# A Nanobody on a Bacterial Integrase Domain, Change by Change

The residue to look for first on this target is Trp38, a large aromatic side chain in a loop, where a binder can cover it. The target is an integrase SAM-like N-terminal domain-containing protein from bacteria. Around Trp38 lie helices that offer greasy patches (Leu32, Ala36, Phe52) and charged side chains (Lys35, Asp48, Lys58, Arg59).

Target sequence: MSNEIREQFVRDMQVAGLAAGTQEKYLSSVDLFFKATWLSPEGVTEQDVQTFLIGLRKRDVARETFRGYRFALECLFANTLGRDWALFTKKNCARRPSGVCRRR

The binder is a nanobody, numbered sequentially along its chain, with three variable loops: CDR1, CDR2 and CDR3.

Starting design: QVQLVETGGGLVQAGGSLRLSCAASGSTSSIFQLGWFRQAPGKEREFVATIWVDGDRTYYADSVKGRFTISRDNGKNMVYLQMHSLKPEDTAIYYCAAMPFVINSPNYFEEYWGQGTQVTVSS

A model of the two together, with the target as the first chain:
């Protein structure tokens, strides 16, 4: 992930009012996503993210681990990068501020 | 824990073809993806191609799209890089790489690398 995108992502999380610990968790999750996939942010598609998340489900990762990746990737791709993917624009997700994962 | 051994490198004329092979052994059941990187003299190691074990997804660097094809053999833990229309700028050491998903470290992915195989494309 480029330094410019990383800095914008941090600013966007701060503007969204995320707790400092949540910001650290989301940044780590995004960094690990790019390490795990060997993809650049510009080249990532909706199906890449969907396939990664399904892969986590197939491997029975803890619920909080899965949710951490899902919300971190939503915050990055939908909020910071402005992607309009059905994966993240479902009406239930669109009603919440980006990165607010504590609410049901 | 994962060992990777590349074969198939060599000297080839521009416009020619080569097929690289990589055998994976050890704790291979948790591998998330397999791929190829290359390093030319005096340059940084760069991504070439990867194949995810889930969902038949393959990815290529722009410089090799349409010329290189990555594939794998599910039964033998083998990954292949078929290279066509080779150019002198493809000259490099080609490395096989694996990224296993380490469940006991849910936010950590450990990379494994082979020793590399030389590909030289003469003009």
């Amino acid at each position: 992930m480029s330094n410019e995108i990383r800095e914008q992502f941090v600013r966007d999380m701060q503007v969204a009012g995320l707790a400092a610990g949540t910001q650290e968790k989301y940044l780590s999750s995004v960094d690990l996503f790019f390490k795990a996939t060997w993809l650049s942010p510009e080249g990532v598609t909706e199906q890449d993210v969907q396939t990664f998340l399904i892969g986590l489900r197939k491997r029975d990762v803890a619920r909080e681990t899965f949710r951490g990746y899902r919300f971190a990737l939503e915050c990055l791709f939908a909020n910071t990068l402005g992607r309009d993917w059905a994966l993240f624009t479902k009406k239930n997700c669109a009603r919440r501020p980006s990165g607010v994962c504590r609410r049901r | 824990q994962v060992q990777l051994v590349e074969t198939g490198g060599g000297l080839v004329q521009a416009g020619g073809s080569l097929r690289l092979s990589c055998a994976a052994s050890g704790s291979t059941s948790s591998i998330f993806q397999l791929g190829w990187f290359r390093q030319a003299p005096g340059k940084e190691r760069e991504f070439v191609a990867t194949i995810w074990v889930d969902g038949d997804r393959t990815y290529y660097a722009d410089s090799v799209k349409g010329r290189f094809t990555i594939s794998r053999d599910n039964g033998k833990n083998m990954v292949y890089l078929q290279m066509h229309s080779l150019k002198p700028e493809d000259t490099a050491i080609y490395y096989c790489a694996a990224m296993p998903f380490v469940i006991n470290s849910p936010n950590y992915f450990e990379e494994y690398w082979g020793q590399g195989t030389q590909v030289t494309v003469s003009s």

In the starting design, binder residues Phe37, Phe47, Thr50, Ala97 and Met99 gather around the target's Trp38. Binder Arg57 pairs with the target's Asp48, and binder Asp54 with the target's Arg59. The structures are computed, and every verdict on binding is a forecast from a modelled interface, not a measurement.

Each mutant below is compared with the running best, the strongest design so far.

## 1. Tyrosine 59 to arginine

This mutant changes tyrosine 59 to arginine, in CDR2. It is predicted to bind better and becomes the running best. Tyr59 touches the target's Leu39 and Asp48 and hydrogen-bonds to Asp48. Arg59 keeps Leu39 but hydrogen-bonds instead to the backbone of the target's Thr37 and Trp38. Arginine's longer, nitrogen-rich side chain can make several hydrogen bonds at once, which probably helps.

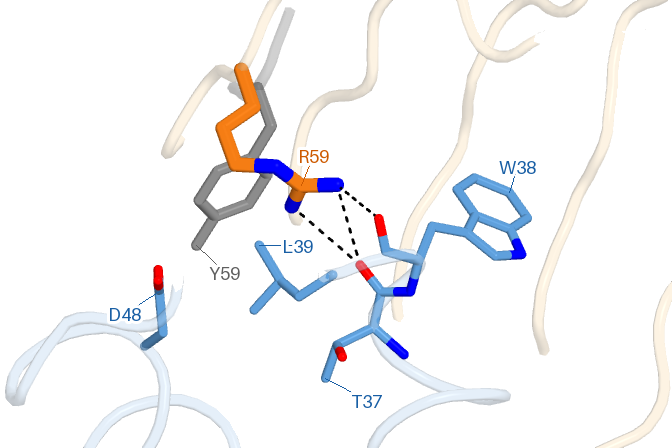
Tyrosine 59 (gray) to arginine (orange), with the target's Thr37, Trp38, Leu39 and Asp48 in blue. Each close-up shows one of several predicted models, with close polar atoms joined by dashes; only those that persist from model to model count as bonds in the text.

## 2. Threonine 50 to tryptophan, aspartate 54 to asparagine, glutamate 111 to glycine

Three changes arrive together: threonine 50 to tryptophan and aspartate 54 to asparagine in CDR2, and glutamate 111 to glycine in CDR3. The result is a large predicted loss, so the running best stays. Before, Thr50 touches the target's Trp38, Asp54 forms salt bridges with Lys58 and Arg59, and Glu111 hydrogen-bonds to Trp38. The model finds no reliable placement for the mutant. Removing two negative charges near a basic patch may contribute, but the changes cannot be separated.

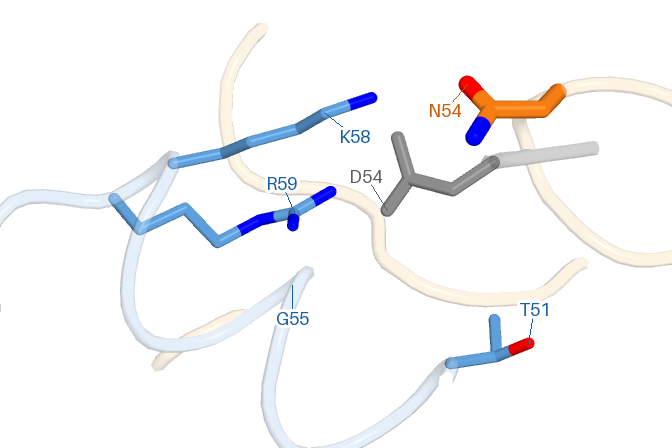
Aspartate 54 to asparagine, laid onto the earlier design's pose, with the target's Thr51, Gly55, Lys58 and Arg59.

## 3. Phenylalanine 32 to serine, tyrosine 108 to methionine

Here phenylalanine 32 in CDR1 becomes serine, and tyrosine 108 in CDR3 becomes methionine. The modelled interaction gets weaker, and the running best is unchanged. Phe32 lies against the target's Phe52, whereas Ser32 only grazes Arg59. Residue 108 has marginal contacts either way. The small, polar serine probably gives up greasy contact, though the pair was not tested apart.

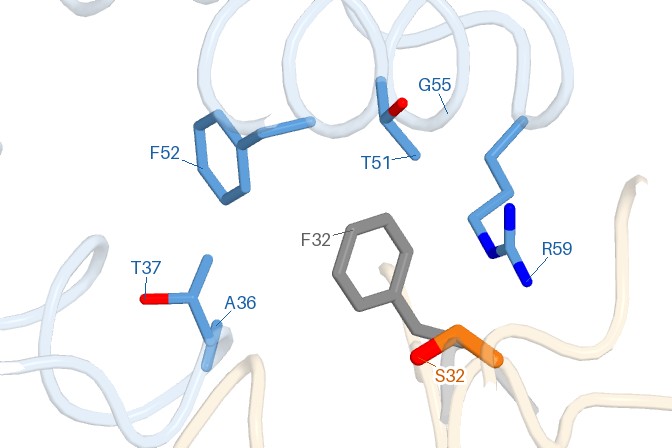
Phenylalanine 32 to serine, with the target's Ala36, Thr37, Thr51, Phe52, Gly55 and Arg59.

## 4. Phenylalanine 32 to tyrosine, arginine 59 to isoleucine, phenylalanine 109 to valine

This mutant combines phenylalanine 32 to tyrosine, arginine 59 to isoleucine, and phenylalanine 109 to valine in CDR3. It is predicted to bind far worse and is set aside. Tyr32 actually touches more of the target: Ala36, Thr37 and Phe52. Ile59, however, keeps only Leu39 and loses the hydrogen bonds to the backbone of Thr37 and Trp38. Val109 has no steady contact, where Phe109 touched Ala36 and Phe52. Isoleucine's inability to hydrogen-bond through its side chain is a likely part of the cost, but not provably all of it.

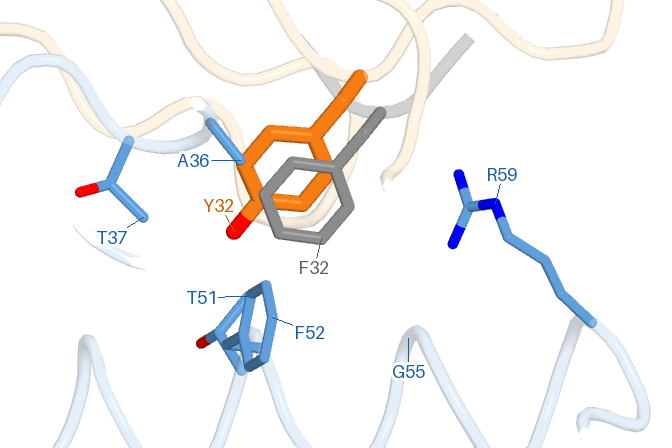
Phenylalanine 32 to tyrosine, with the target's Ala36, Thr37, Thr51, Phe52, Gly55 and Arg59.

## 5. Methionine 99 to asparagine

A single change in CDR3 turns methionine 99 into asparagine, and it brings a predicted loss. The running best stands. Met99 rests on the target's Lys35, Ala36 and Trp38. Asn99 still touches Ala36 and Trp38 and even adds hydrogen bonds to the backbone of Lys35 and Ala36. The extra bonds do not pay off in the prediction, perhaps because a polar amide suits this greasy contact less well than methionine does.

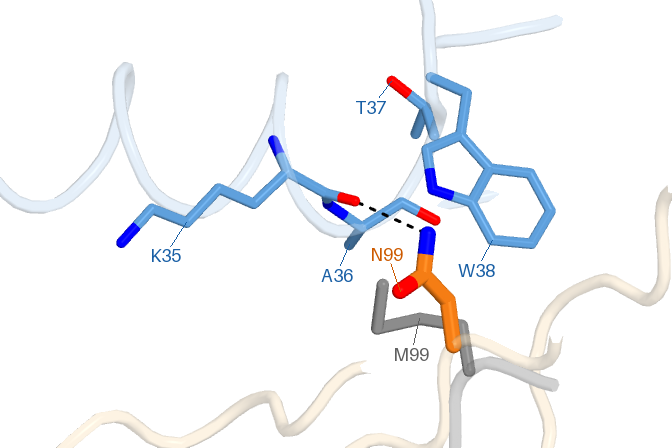
Methionine 99 to asparagine, with the target's Lys35, Ala36, Thr37 and Trp38.

## 6. Glutamate 111 to phenylalanine

Glutamate 111, late in CDR3, becomes phenylalanine. The predicted loss is large, and the running best carries on. Glu111 hydrogen-bonds to the target's Trp38. With Phe111 the model gives no trustworthy placement, so there are no new contacts to read. One plausible reason is that phenylalanine's side chain cannot replace that hydrogen bond.

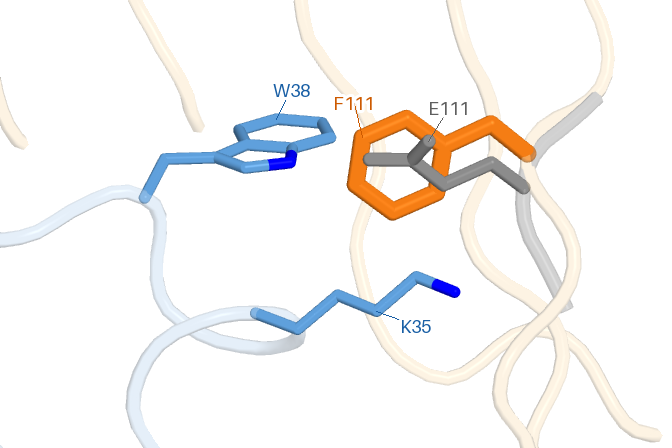
Glutamate 111 to phenylalanine, with the target's Lys35 and Trp38.

## 7. Tyrosine 108 to leucine

Tyrosine 108 in CDR3 becomes leucine, and the predicted binding hardly moves. The running best is kept. Tyr108 has only faint contact with the target's Thr65 and Tyr69, while Leu108 rests more firmly on Tyr69. Greasy contact is gained, yet the prediction does not reward it, which suggests that this position matters little.

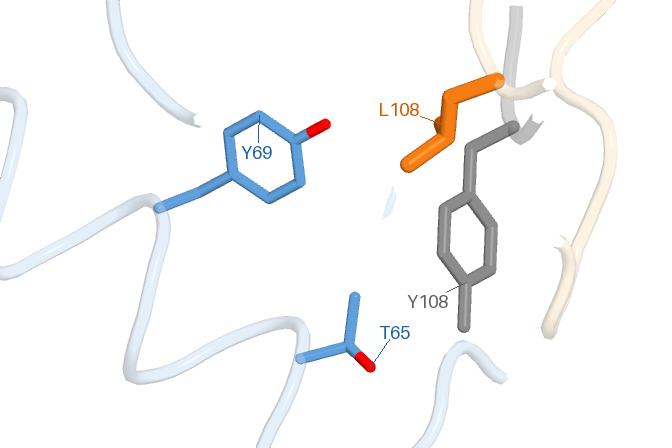
Tyrosine 108 to leucine, with the target's Thr65 and Tyr69.

## 8. Isoleucine 31 to proline, phenylalanine 32 to methionine, phenylalanine 109 to serine

Isoleucine 31 becomes proline and phenylalanine 32 becomes methionine, both in CDR1, while phenylalanine 109 becomes serine. This mutant is predicted to bind worse, and the running best remains. Pro31 keeps its backbone hydrogen bond to the target's Arg59, and Met32 still touches Phe52, adding Gly55. Ser109 keeps a backbone hydrogen bond to Lys35 but loses contact with Ala36 and Phe52. Serine's small, polar side chain may explain some of the loss; the trio leaves the shares unknown.

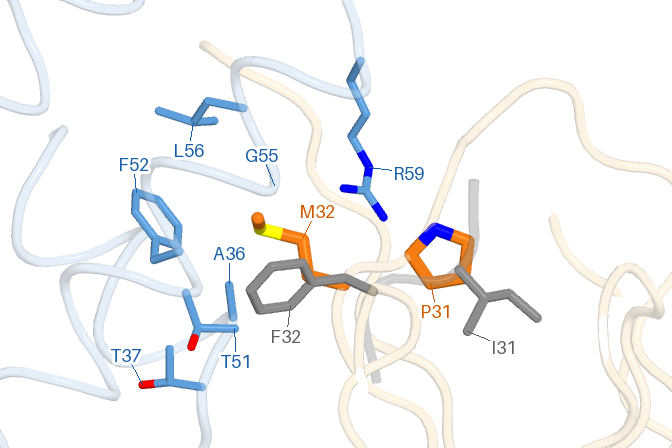
Isoleucine 31 to proline and phenylalanine 32 to methionine, with the target's Ala36, Thr37, Thr51, Phe52, Gly55, Leu56 and Arg59.

## 9. Arginine 57 to histidine, phenylalanine 101 to histidine

Two histidines come in: arginine 57 to histidine in CDR2 and phenylalanine 101 to histidine in CDR3. Together they give a predicted gain and form the new running best. Arg57 has a salt bridge with the target's Asp48 and hydrogen bonds to Thr45 and Gln47. His57 still touches Gln47, Asp48 and Thr51, with a hydrogen bond to Asp48. His101 keeps Leu56 and Arg59 but drops Val61. The contacts do not show clearly why the pair improves.

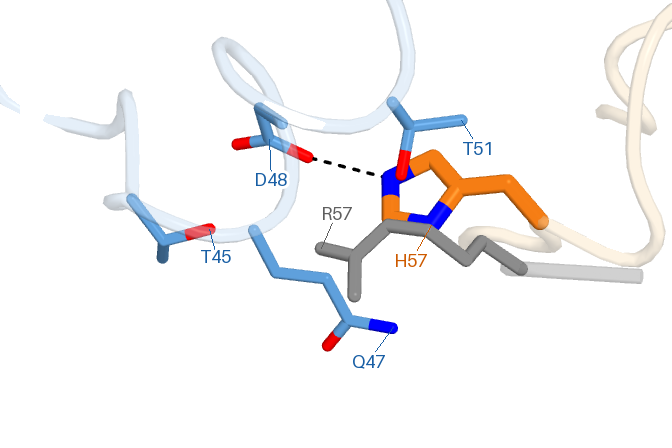
Arginine 57 to histidine, with the target's Thr45, Gln47, Asp48 and Thr51.

## 10. Histidine 57 to arginine, alanine 98 to valine, phenylalanine 109 to leucine

Histidine 57 returns to arginine, alanine 98 in CDR3 becomes valine, and phenylalanine 109 becomes leucine. The modelled interaction gets stronger, and this mutant takes over as the running best. Arg57 regains its salt bridge with the target's Asp48 and a hydrogen bond to Gln47. Val98, like Ala98, makes only slight contact with Trp38. Leu109 touches Leu32, Lys35 and Ala36 as Phe109 did, without the backbone hydrogen bond to Lys35. Elsewhere, binder Glu111 gains a salt bridge with Lys35. Restored charge pairing at 57 may help, but no single change can claim the gain.

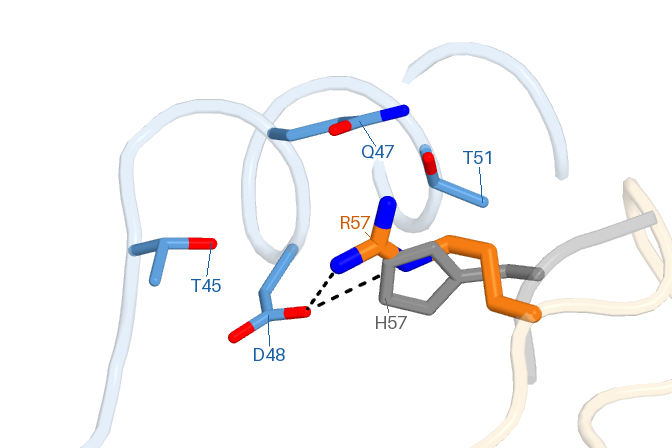
Histidine 57 to arginine, with the target's Thr45, Gln47, Asp48 and Thr51.

## 11. Arginine 59 to tyrosine, leucine 109 to phenylalanine

Both changes go back to starting residues: arginine 59 to tyrosine and leucine 109 to phenylalanine. A large predicted loss follows, leaving the running best in place. The binder shifts on the target. Tyr59 hydrogen-bonds to Ser40 and touches Leu39 and Gly43, while Arg59's bonds to the backbone of Thr37 and Trp38 disappear. Phe109 keeps all of Leu109's contacts. Tyrosine's single hydroxyl is probably a poor stand-in for arginine, but this pair alone does not prove it.

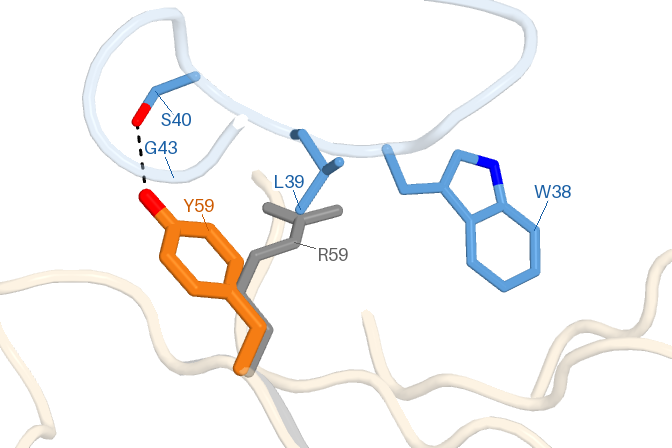
Arginine 59 to tyrosine, the old binder laid onto the new pose, with the target's Trp38, Leu39, Ser40 and Gly43.

## 12. Glutamine 33 to leucine, isoleucine 103 to leucine

Glutamine 33 in CDR1 and isoleucine 103 in CDR3 both become leucine. The mutant is predicted to bind far worse, so the running best holds. Leu33 still touches the target's Thr37 and Trp38 but loses the hydrogen bonds to the backbone of Ala36 and Thr37. Leu103 keeps Val61 and loses Arg59. Leucine's side chain cannot hydrogen-bond, a likely cost at 33, though position 103 may share the blame.

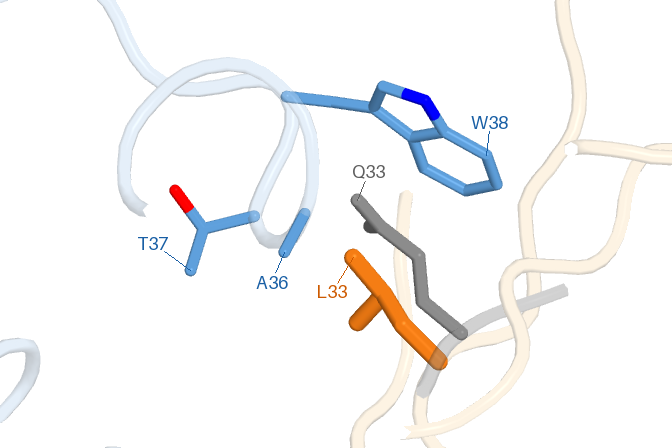
Glutamine 33 to leucine, with the target's Ala36, Thr37 and Trp38.

## 13. Leucine 34 to valine, leucine 109 to phenylalanine

Leucine 34 in CDR1 becomes valine, and leucine 109 becomes phenylalanine. Predicted binding drops sharply; the running best is untouched. Leu34 has no steady contact with the target, and Val34 only brushes Trp38. Phe109 keeps Leu32 and Ala36, trading Lys35 for Phe52. Those local contacts are too similar to explain so large a loss.

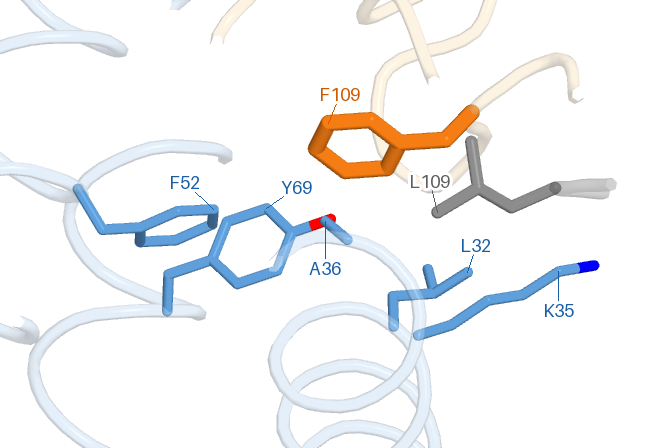
Leucine 109 to phenylalanine, with the target's Leu32, Lys35, Ala36, Phe52 and Tyr69.

## 14. Arginine 59 to tyrosine

Now arginine 59 to tyrosine is made alone, and the predicted loss is again large. The running best does not change. The binder shifts, and Tyr59 once more reaches the target's Ser40, Leu39 and Gly43 instead of the backbone of Thr37 and Trp38. This isolates position 59: the change is damaging by itself, plausibly because tyrosine offers less hydrogen bonding than arginine.

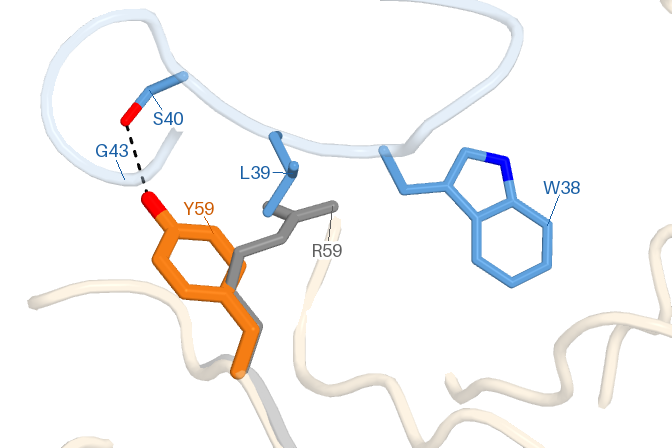
Arginine 59 to tyrosine made alone, the old binder laid onto the new pose, with the target's Trp38, Leu39, Ser40 and Gly43.

## 15. Methionine 99 to asparagine, asparagine 107 to aspartate

Methionine 99 becomes asparagine again, now with asparagine 107 to aspartate, also in CDR3. This mutant is predicted to bind far worse and is not carried forward. Asn99 hydrogen-bonds to the backbone of the target's Ala36 and touches Ala36 and Trp38, but loses Lys35. Residue 107 goes from slight contact with Leu32 to none that is steady. The polar swap at 99 is a reasonable suspect, given its earlier loss alone.

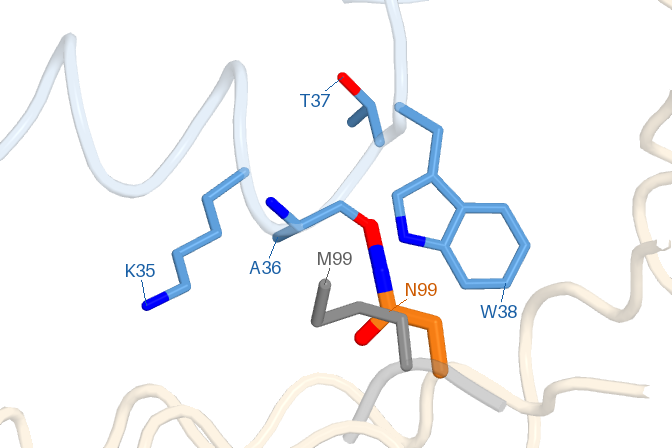
Methionine 99 to asparagine, with the target's Lys35, Ala36, Thr37 and Trp38.

## 16. Arginine 59 to tyrosine, histidine 101 to valine, tyrosine 108 to leucine

Arginine 59 becomes tyrosine, histidine 101 becomes valine and tyrosine 108 becomes leucine. The outcome is a large predicted loss, and the running best stays. Tyr59 touches the target's Leu39 and Asp48 and hydrogen-bonds to Asp48, as in the starting design. Val101 has only slight contact with Ala36 and Leu56, where His101 rested on Arg59. Residue 108 has no steady contact before or after. The loss of arginine 59 could account for the result, since that change is costly alone.

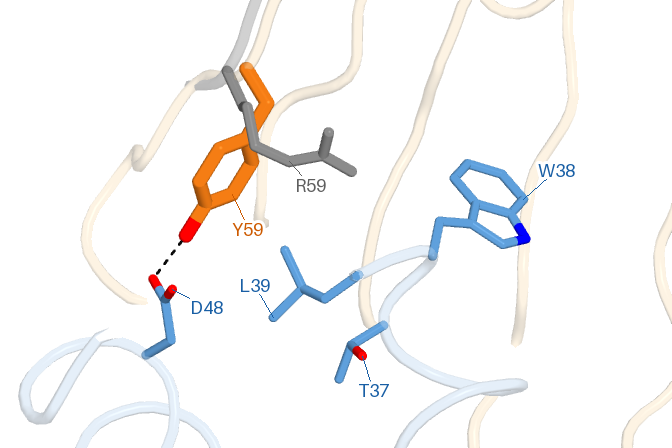
Arginine 59 to tyrosine, with the target's Thr37, Trp38, Leu39 and Asp48.

## 17. Asparagine 107 to aspartate

Asparagine 107 to aspartate, tested alone, leaves predicted binding essentially level, and the running best is retained. Both residues make only slight contact with the target's Leu32. An added negative charge seems to matter little at such a marginal position, which turns suspicion in the earlier pair further towards asparagine 99.

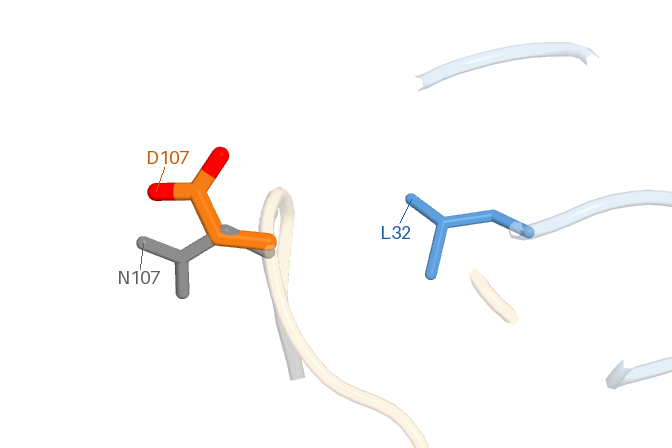
Asparagine 107 to aspartate, with the target's Leu32.

## 18. Leucine 34 to valine, arginine 59 to tyrosine, leucine 109 to phenylalanine

The changes are leucine 34 to valine, arginine 59 to tyrosine, and leucine 109 to phenylalanine. The mutant is predicted to bind far worse and does not replace the running best. The binder shifts again: Tyr59 meets the target's Ser40, Leu39 and Gly43, Val34 grazes Trp38, and Phe109 keeps Leu109's contacts. Losing arginine's hydrogen bonds is again the likeliest contributor, with the other two changes unresolved.

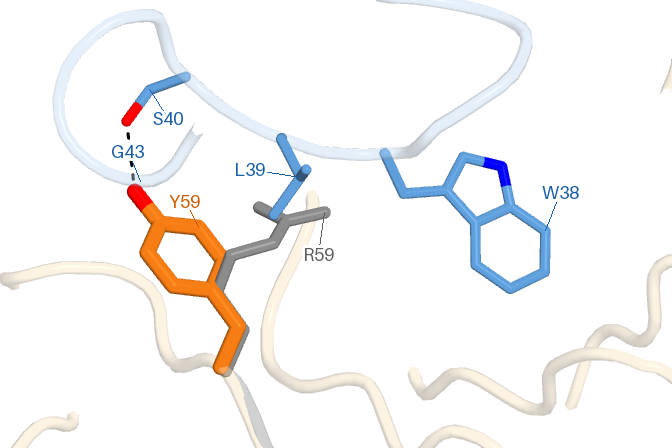
Arginine 59 to tyrosine, the old binder laid onto the new pose, with the target's Trp38, Leu39, Ser40 and Gly43.

## The best design and what this target wants

The overall best is the mutant from trial 10. It differs from the start by arginine 59, valine 98, histidine 101 and leucine 109, and its predicted gain over the start is large.

Final design: QVQLVETGGGLVQAGGSLRLSCAASGSTSSIFQLGWFRQAPGKEREFVATIWVDGDRTRYADSVKGRFTISRDNGKNMVYLQMHSLKPEDTAIYYCAVMPHVINSPNYLEEYWGQGTQVTVSS

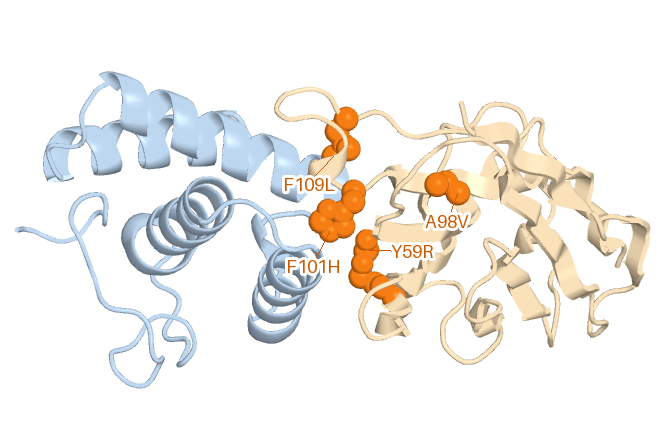
The whole final complex, target pale blue and binder pale orange, with the changed side chains as orange spheres.

The predictions favor a binder that surrounds the target's Trp38 with greasy contact and hydrogen-bonds to the backbone beside it. Position 59 is the clearest case: arginine is favored, and tyrosine is costly even alone. Position 99 favors methionine over polar asparagine. Position 111 favors glutamate, which pairs with Lys35 in the final model; phenylalanine there is to be avoided.

Other lessons are softer, because changes came together. Glutamine 33 appears useful for its backbone hydrogen bonds. At 57, a side chain that can bond to Asp48 seems to suit, and both arginine and histidine appear in improved designs. Aspartate 54 faces the basic Arg59, so a negative charge makes sense there. Position 32 probably wants a sizeable greasy side chain. Leucine 109 belongs to the best design, but its advantage over phenylalanine is never isolated. Positions 107 and 108 tolerate the single changes tried, so effort is better spent nearer Trp38.